# Designing a nanobody against a tail assembly chaperone

The target is a tail assembly chaperone from unclassified Caudoviricetes, possibly a single domain of it.

Target sequence: MKRKLWVLFIMNEADAEPIPVVIRPFTRFEMRRMEQHVKLLEGVGVPARFDPVREEVVDSWTAIA

Starting nanobody, numbered sequentially along the chain: QVQLQESGGGLVQAGGSLRLSCAASGSDGRLNGMGWYRQAPGKQRELVAHSNSYGSTKYADSVKGRFTISRDNAKNTVYLQMNSLKPEDTAVYYCNAIYEYDGVDLGAYWGQGTQVTVSS

Folding the sequences together gives this model.
């Protein structure tokens, strides 16, 4: 099954590889929360965005404990 | 209220090393992650390194292999070991902490900054 997750990223302007900080279920409720999180982070000078990401990709980020 | 206390900056010769520290206190939220940003005169603030709650660390390409971020979770403290320093690493380094409150809200907080100057 190819599930997606909402992932909030903080950005590095010089790099193409943003850094994940929040991972949530792929629902409309969580999307609205991600929109609010981006506004909060941008408002305090932390560039941010969120995107849907396939679960297997997210799993590769959390494989190291 | 959240406070971030940075230390460890200074003047160092190219090729040298410095270790920055940042201690976070004053929150009852869950610490989602901590990181280091830097800003050189006339440039935008950029992320240098981040350690997140998922067990991952990320570095800017320009510092990979030279800088190491580490955490002491018992003390809510993050460290940045900076080796093989170059003049282009000269900047004010800022600690950043991201907190999550009851799984609902985020807070993001900055330290006051510590100057790192690398002379050639």
């Amino acid at each position: 099954m190819k599930r997606k997750l909402w992932v909030l990223f903080i950005m590095n302007e010089a790099d193409a590889e943003p850094i994940p900080v929040v991972i949530r279920p792929f629902t409309r409720f969580e999307m609205r929360r991600m929109e609010q999180h981006v506004k909060l982070l941008e408002g305090v000078g932390v560039p941010a965005r969120f995107d849907p990401v396939r679960e297997e990709v997210v799993d590769s980020w959390t494989a190291i404990a | 209220q959240v406070q971030l206390q940075e230390s460890g900056g200074g003047l160092v010769q190219a090729g040298g090393s410095l270790r920055l520290s940042c201690a976070a206190s004053g929150s009852d939220g869950r610490l989602n992650g901590m990181g280091w940003y830097r800003q050189a005169p006339g440039k935008q603030r950029e992320l240098v390194a981040h350690s997140n709650s998922y067990g991952s660390t990320k570095y800017a390409d320009s510092v990979k292999g030279r800088f190491t971020i580490s955490r002491d979770n018992a003390k809510n403290t993050v460290y940045l070991q900076m080796n093989s320093l170059k003049p282009e690493d000269t900047a004010v380094y800022y600690c950043n902490a991201i907190y999550e409150y009851d799984g609902v809200d985020l807070g993001a907080y900055w330290g006051q900054g510590t100057q790192v100057t690398v002379s050639s």

Every structure and outcome here is a computed prediction, and none comes from a laboratory measurement.

## 1. Val104Asp

Problem: Val104, in the binder's CDR3, rests against target Arg33 and hydrogen-bonds to it through the backbone. What does aspartate do here?

Solution: Predicted binding is improved, and this design becomes the parent sequence. Asp104 forms a salt bridge with target Arg24 and backbone hydrogen bonds to Arg33 and His37, while binder Asp105 gains a salt bridge with Arg33. Acidic side chains likely suit these arginines well enough to offset the nearby negative charge of target Glu30.

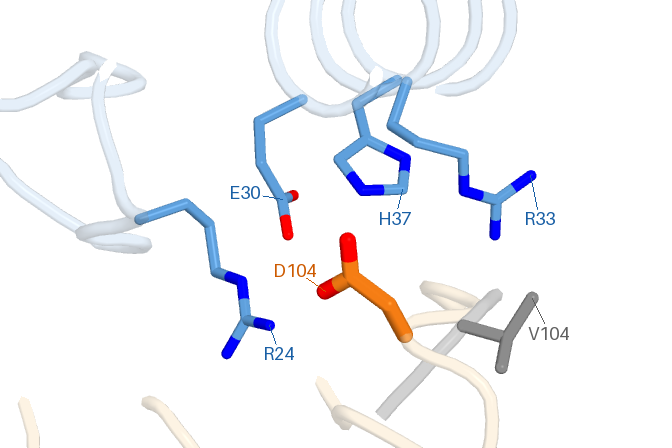
Val104Asp, with the old side chain in gray, the new one in orange, and target Arg24, Glu30, Arg33 and His37 in blue. Dashes in these pictures mark polar contacts in a single prediction; some don't hold up in repeat predictions, and the text doesn't count them.

## 2. Tyr54Met

Problem: The binder's CDR2 residue Tyr54 lies against target Val21, Ile23 and Thr62. Can methionine take its place?

Solution: The swap is strongly disfavored by the calculation, which finds no reliable binding arrangement. A flexible chain may be a poor substitute for the broad ring in this parent sequence.

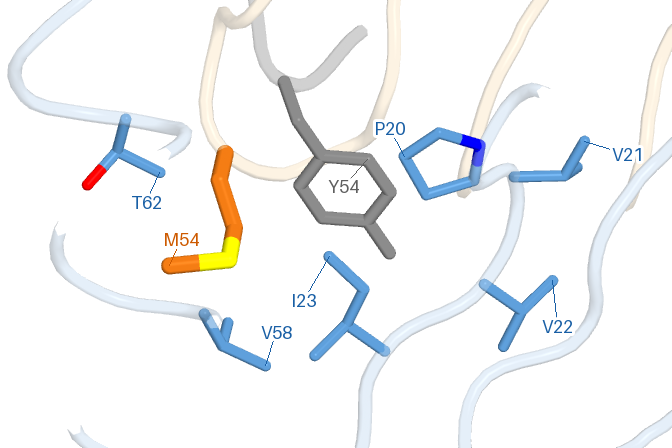
Tyr54Met, with target residues including Val21, Ile23 and Thr62.

## 3. Tyr54Leu

Problem: How does branched leucine fare in place of the same tyrosine, over target Val21, Ile23 and Thr62?

Solution: This design is a much poorer predicted binder and cannot be placed confidently on the target. Hydrophobic character alone seems insufficient here, at least with the rest of the interface as it stands.

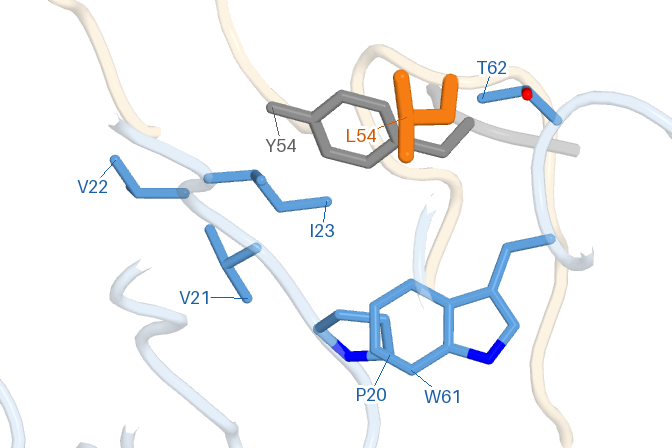
Tyr54Leu beside target Val21, Ile23, Trp61 and Thr62.

## 4. Ser56Leu

Problem: In the parent sequence, CDR2 residue Ser56 makes no consistent contact with the target. What follows from a swap to leucine?

Solution: The calculation favors it, and Leu56 is carried forward. It nestles against target Pro20 and Trp61, probably covering nonpolar surface that serine is too small and polar to use. Nearby contacts shift: binder Asn32 gains packing with target Val21 as Tyr54 loses it, and binder Leu106 trades target Leu41 for Val22.

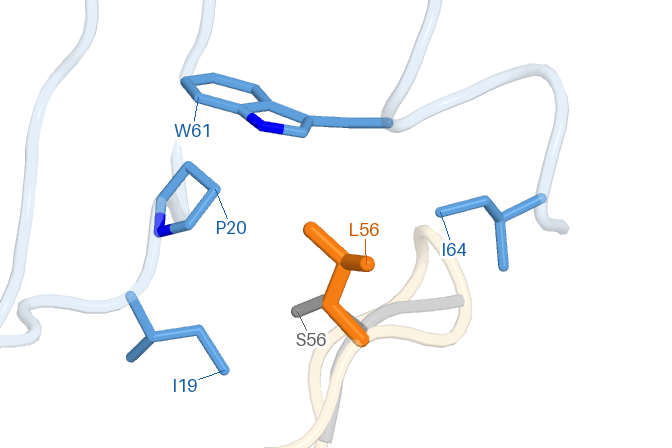
Ser56Leu among target Ile19, Pro20, Trp61 and Ile64.

## 5. Lys58Val, Ile98Leu and Ala108Leu

Problem: Binder Lys58 in CDR2 lies along target Glu17 and Ile19, hydrogen-bonding to the Glu17 backbone. In CDR3, Ile98 contacts target Ile10, and Ala108 grazes Leu41, Val44 and Val46. What happens with valine at 58 and leucine at the other two?

Solution: Predicted binding is greatly reduced, and no dependable complex emerges. Altered packing or crowding could be responsible, but the three swaps cannot be judged separately.

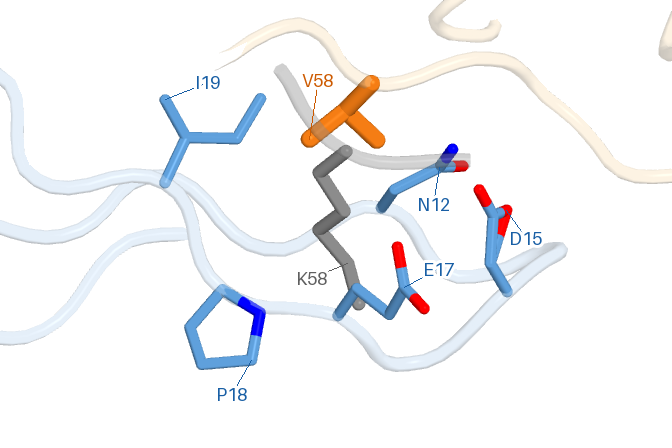
Lys58Val, with target residues including Asp15, Glu17 and Ile19.

## 6. Tyr54Asp, Leu56Ile and Glu100Tyr

Problem: Binder Tyr54 meets target Ile23 and Thr62, Leu56 meets Pro20 and Trp61, and CDR3 residue Glu100 only brushes Val21 and Val22. How do aspartate, isoleucine and tyrosine, respectively, compare?

Solution: The result is a far poorer predicted binder. Ile56 keeps both of leucine's partners and Tyr100 settles against target Val22, but Asp54 hardly reaches Ile23 or Thr62. A short, charged group on that largely nonpolar patch is a plausible cause, though this design does not isolate it.

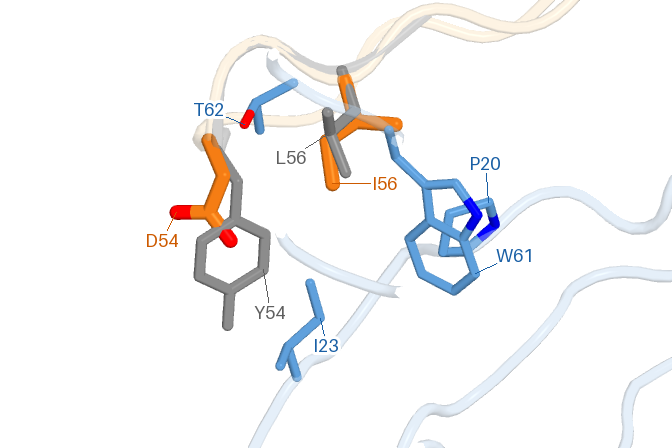
Tyr54Asp and Leu56Ile, with the old binder overlaid on the new pose, near target Pro20, Ile23, Trp61 and Thr62.

## 7. Gly103Pro

Problem: The backbone of binder Gly103, in CDR3, hydrogen-bonds to target Arg33. What is the effect of proline?

Solution: Predicted binding is reduced. Pro103 has no lasting target contact, and neighboring Asp104 loses its backbone bond to target His37. Proline's ring likely restricts a loop shape that glycine adopts easily.

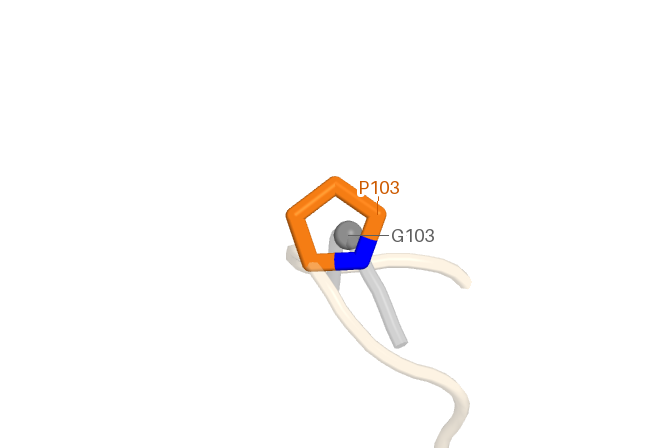
Gly103Pro, with no target residue near enough to be drawn.

## 8. Tyr59Phe, Gly103Ala and Asp104Gly

Problem: Binder Tyr59 in CDR2 skims target Asp15, and Gly103 bonds to Arg33. Asp104, near target Glu30, pairs with Arg24 and makes backbone bonds to Arg33 and His37. What do phenylalanine, alanine and glycine do at these respective positions?

Solution: The calculation heavily disfavors the combination and yields no trustworthy pose. Removing the acid while moving the glycine may unsettle the loop at the target's arginines, although each swap's share is unknown.

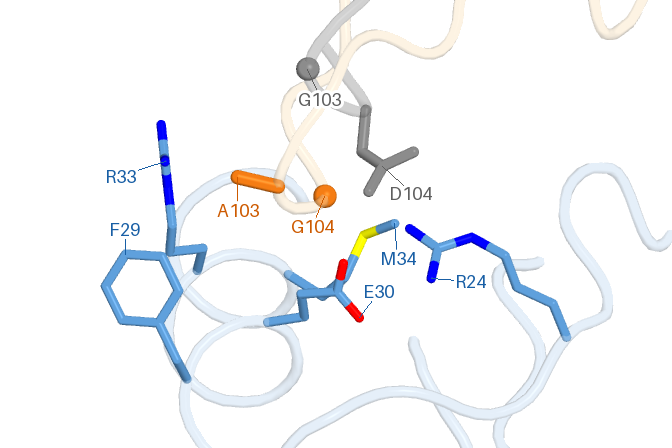
Asp104Gly and Gly103Ala, with target residues including Arg24, Glu30 and Arg33.

## 9. Gly103Ala

Problem: What if alanine alone replaces binder Gly103, whose backbone bonds to target Arg33?

Solution: This is a poorer predicted binder. The bond survives and binder Asp104 even adds packing against target Arg24, so the contacts do not explain the decline. Together with proline, it suggests that the loop needs glycine's conformational freedom.

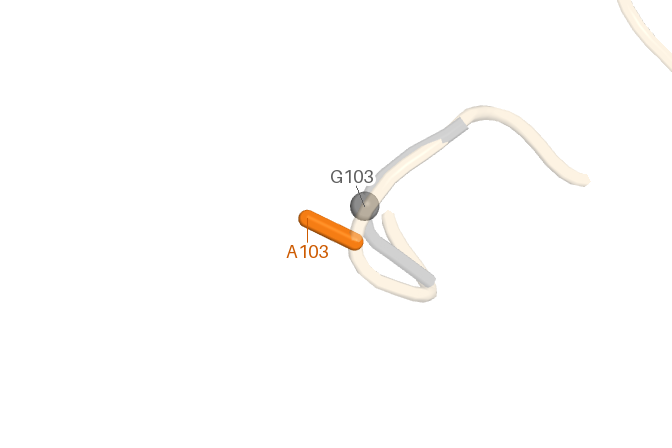
Gly103Ala, with no target residue within drawing range.

## 10. Ile98Val, Leu106Tyr and Gly107Arg

Problem: In the binder's CDR3, Ile98 leans on target Ile10, Leu106 sits against Val22 and His37, and Gly107 lightly touches Leu40. How does the design respond to valine, tyrosine and arginine, in that order?

Solution: Predicted binding falls sharply, leaving no credible model of the complex. Shrinking one packed side chain while adding bulk and charge nearby may spoil the fit, but no single swap can be blamed.

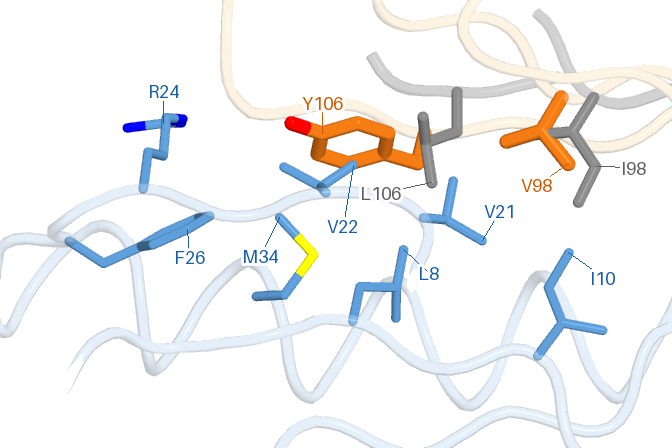
Leu106Tyr and Ile98Val, with target residues including Ile10, Val21 and Val22.

## 11. Leu106Arg

Problem: Binder Leu106 is tucked against target Val22 and His37. How does arginine behave there?

Solution: It is strongly disfavored by the calculation. Arg106 merely grazes target Leu40, binder Gly103 loses its bond to Arg33, and Asp104 loses its salt bridge to Arg24. Binder Arg30 also ends up near the like-charged target Arg24. A long, positive side chain probably cannot occupy leucine's nonpolar site, so the pose shifts.

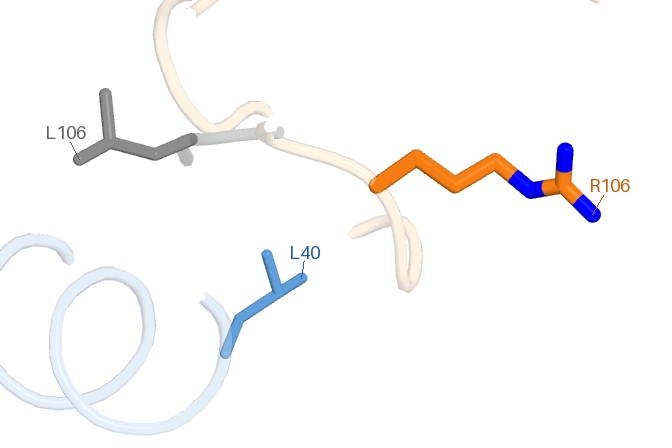
Leu106Arg near target Leu40, with the old binder overlaid on the new pose.

## 12. Tyr54Arg, Glu100Ser and Gly103Tyr

Problem: Binder Tyr54 contacts target Ile23 and Thr62, Glu100 brushes Val21 and Val22, and Gly103 bonds to Arg33. What comes of swapping them for arginine, serine and tyrosine, respectively?

Solution: The design is a much poorer predicted binder, with no convincing placement. Earlier single swaps make positions 54 and 103 the likelier causes, though neither is isolated here.

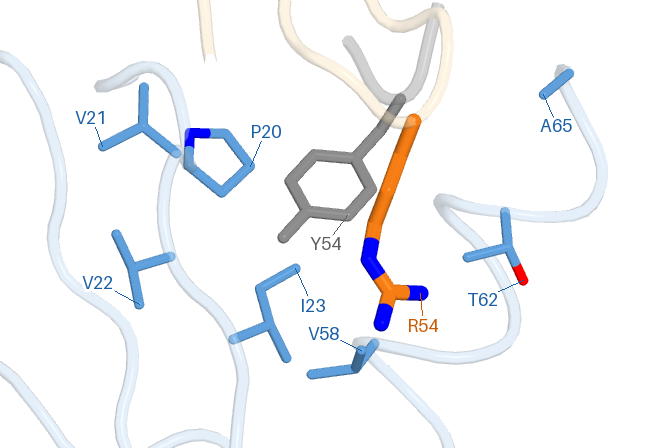
Tyr54Arg, with target residues including Ile23, Thr62 and Ala65.

## 13. Asn32Leu, His50Phe and Lys58Gly

Problem: Binder Asn32 in CDR1 touches target Val21 and hydrogen-bonds to its backbone. In CDR2, His50 contacts target Ile10 and Ile19, while Lys58 lies along Glu17 and Ile19 and bonds to the Glu17 backbone. How do leucine, phenylalanine and glycine, respectively, fare?

Solution: Predicted binding is improved, and all three swaps enter the parent sequence. Phe50 spans target Ile10, Ile19 and now Val21. Leu32 only skims Val21 and Val22, and Gly58 scarcely meets Glu17 and Ile19. A nonpolar ring on these hydrophobic strand residues may outweigh the two lost hydrogen bonds, but the gain can be credited only to the set.

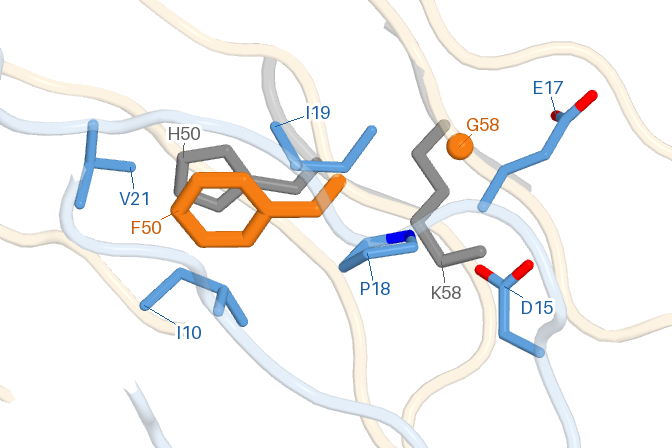
His50Phe and Lys58Gly, with target residues including Ile10, Glu17, Ile19 and Val21.

## 14. Leu56Ile

Problem: Binder Leu56 covers target Pro20 and Trp61. Does moving its branch point, by swapping to isoleucine, matter?

Solution: Predicted binding is essentially unchanged, so leucine stays. Ile56 contacts the same pair, and binder Asp104 gains a hydrogen bond to target His37. The patch appears to accept either branched shape.

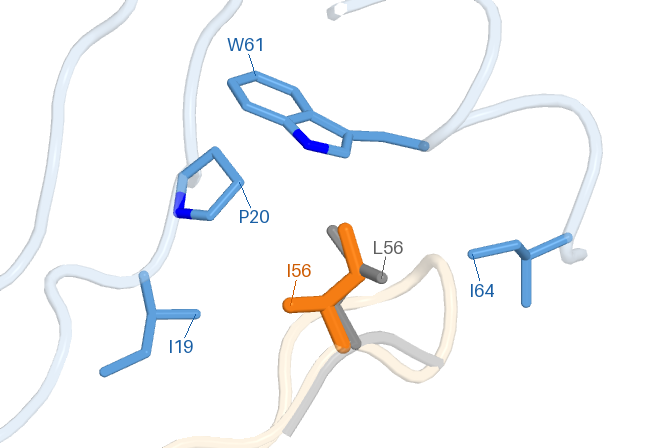
Leu56Ile beside target Ile19, Pro20, Trp61 and Ile64.

## 15. Tyr54Leu

Problem: Binder Tyr54 now rests on target Ile23, Thr62 and Ala65. What does leucine do in the current parent sequence?

Solution: The calculation shows no clear preference, and tyrosine is kept. Leu54 retains only the Thr62 contact. This same swap is very costly in design 3, so the changes adopted since may hold the binder well enough to make the ring dispensable.

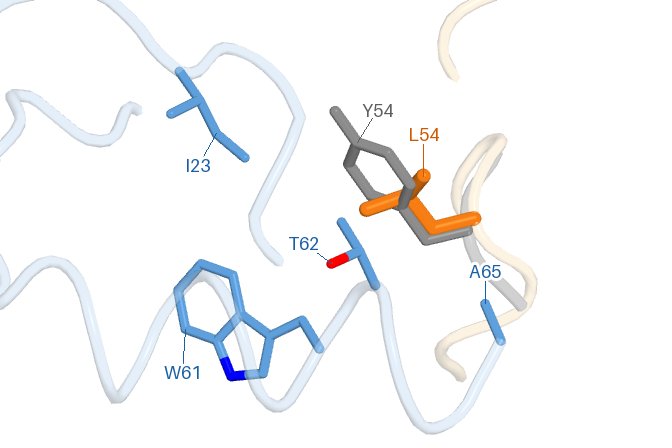
Tyr54Leu near target Ile23, Trp61, Thr62 and Ala65.

## 16. Tyr59Met

Problem: Binder Tyr59 makes only glancing contact with target Asp15. What does methionine change?

Solution: Predicted binding stays about level, and the parent sequence stands. Met59 just brushes target Ala16, while binder Asp104 gains a hydrogen bond to His37. Position 59 seems too peripheral to contribute much.

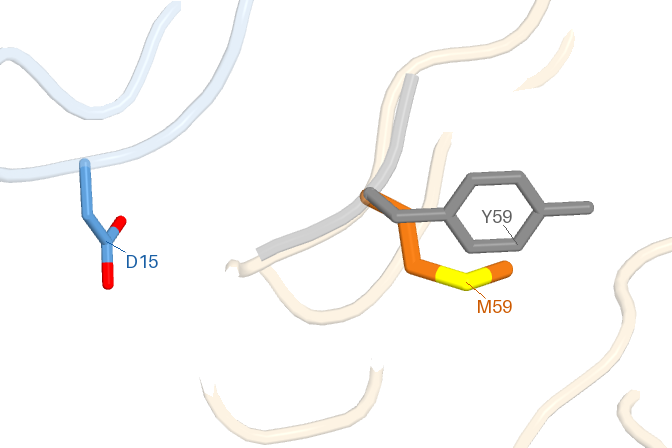
Tyr59Met next to target Asp15.

## 17. Tyr59Arg, Ile98Met and Asp104Glu

Problem: Binder Tyr59 skims target Asp15, and Ile98 contacts Ile10. Asp104 bonds through its backbone to target Arg33 and His37 and sits near Glu30, though it no longer pairs with Arg24. What do arginine, methionine and glutamate, respectively, bring?

Solution: The combination is disfavored by the calculation. Arg59 remains marginal, Met98 reaches target Ile10, Val21 and Leu41, and Glu104 forms a salt bridge with Arg24 while still near Glu30. However, the backbone bond to His37 disappears, as does binder Leu106's contact with target Val22. The longer side chains may displace CDR3, costing more than their new contacts provide.

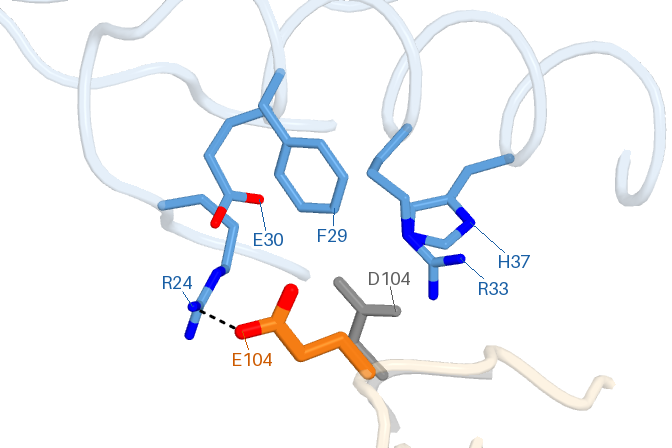
Asp104Glu, with target residues including Arg24, Glu30, Arg33 and His37.

## 18. Tyr54Phe

Problem: Binder Tyr54 lies over target Ile23, Thr62 and Ala65. Does removing its hydroxyl make a difference?

Solution: The design is about as good a predicted binder as the parent sequence, which is retained. Phe54 keeps all three contacts and adds target Trp61, suggesting that the hydroxyl contributes little.

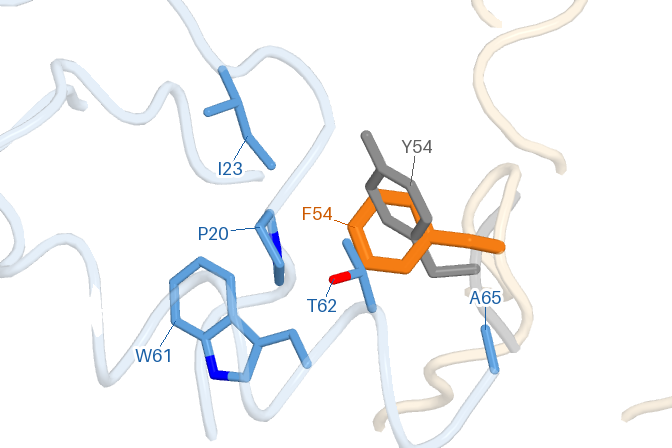
Tyr54Phe among target Pro20, Ile23, Trp61, Thr62 and Ala65.

## The resulting nanobody

The best overall is design 13, carrying Asn32Leu, His50Phe, Ser56Leu, Lys58Gly and Val104Asp. It is a far better predicted binder than the starting nanobody, although confidence in its modelled interface is only moderate.

Final sequence: QVQLQESGGGLVQAGGSLRLSCAASGSDGRLLGMGWYRQAPGKQRELVAFSNSYGLTGYADSVKGRFTISRDNAKNTVYLQMNSLKPEDTAVYYCNAIYEYDGDDLGAYWGQGTQVTVSS

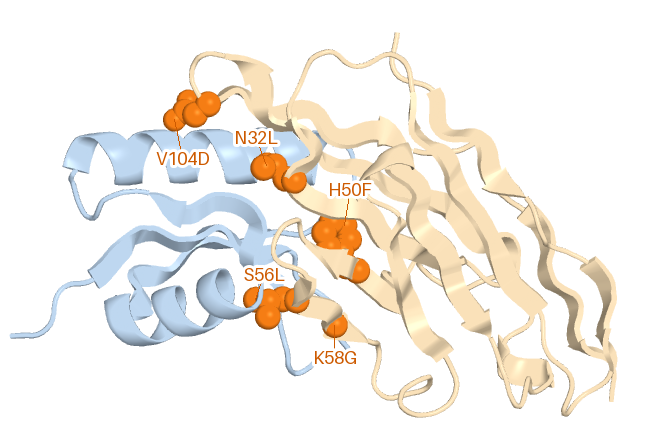
The final complex, with the target in pale blue, the binder in pale orange, and side chains that differ from the start as orange spheres.

## What this target wants from a binder

The predictions favor nonpolar side chains over the target's strands and the neighboring Trp61 patch. Binder position 56 suits leucine or isoleucine against target Pro20 and Trp61. Binder Phe50, favored together with Leu32 and Gly58, covers target Ile10, Ile19 and Val21, with Ile98 also meeting Ile10. At binder position 54, tyrosine and phenylalanine serve equally, while leucine is tolerated only in the later parent sequence.

In CDR3, the predictions favor glycine at 103, aspartate at 104 and leucine at 106. The first two offer backbone bonds to target Arg33, which also pairs with binder Asp105, and Leu106 fits against target Val22 and His37. Binder Leu47, Asn52 and Trp110 add hydrogen bonds at target Asn12, Pro20 and Val44, respectively, but are never varied.

The calculations argue against alanine or proline at binder position 103 and arginine at 106. Charge at 54 also looks unfavorable, though it is tested only in combinations. Extra contacts alone do not ensure better predicted binding, especially when they come at the expense of CDR3's existing fit.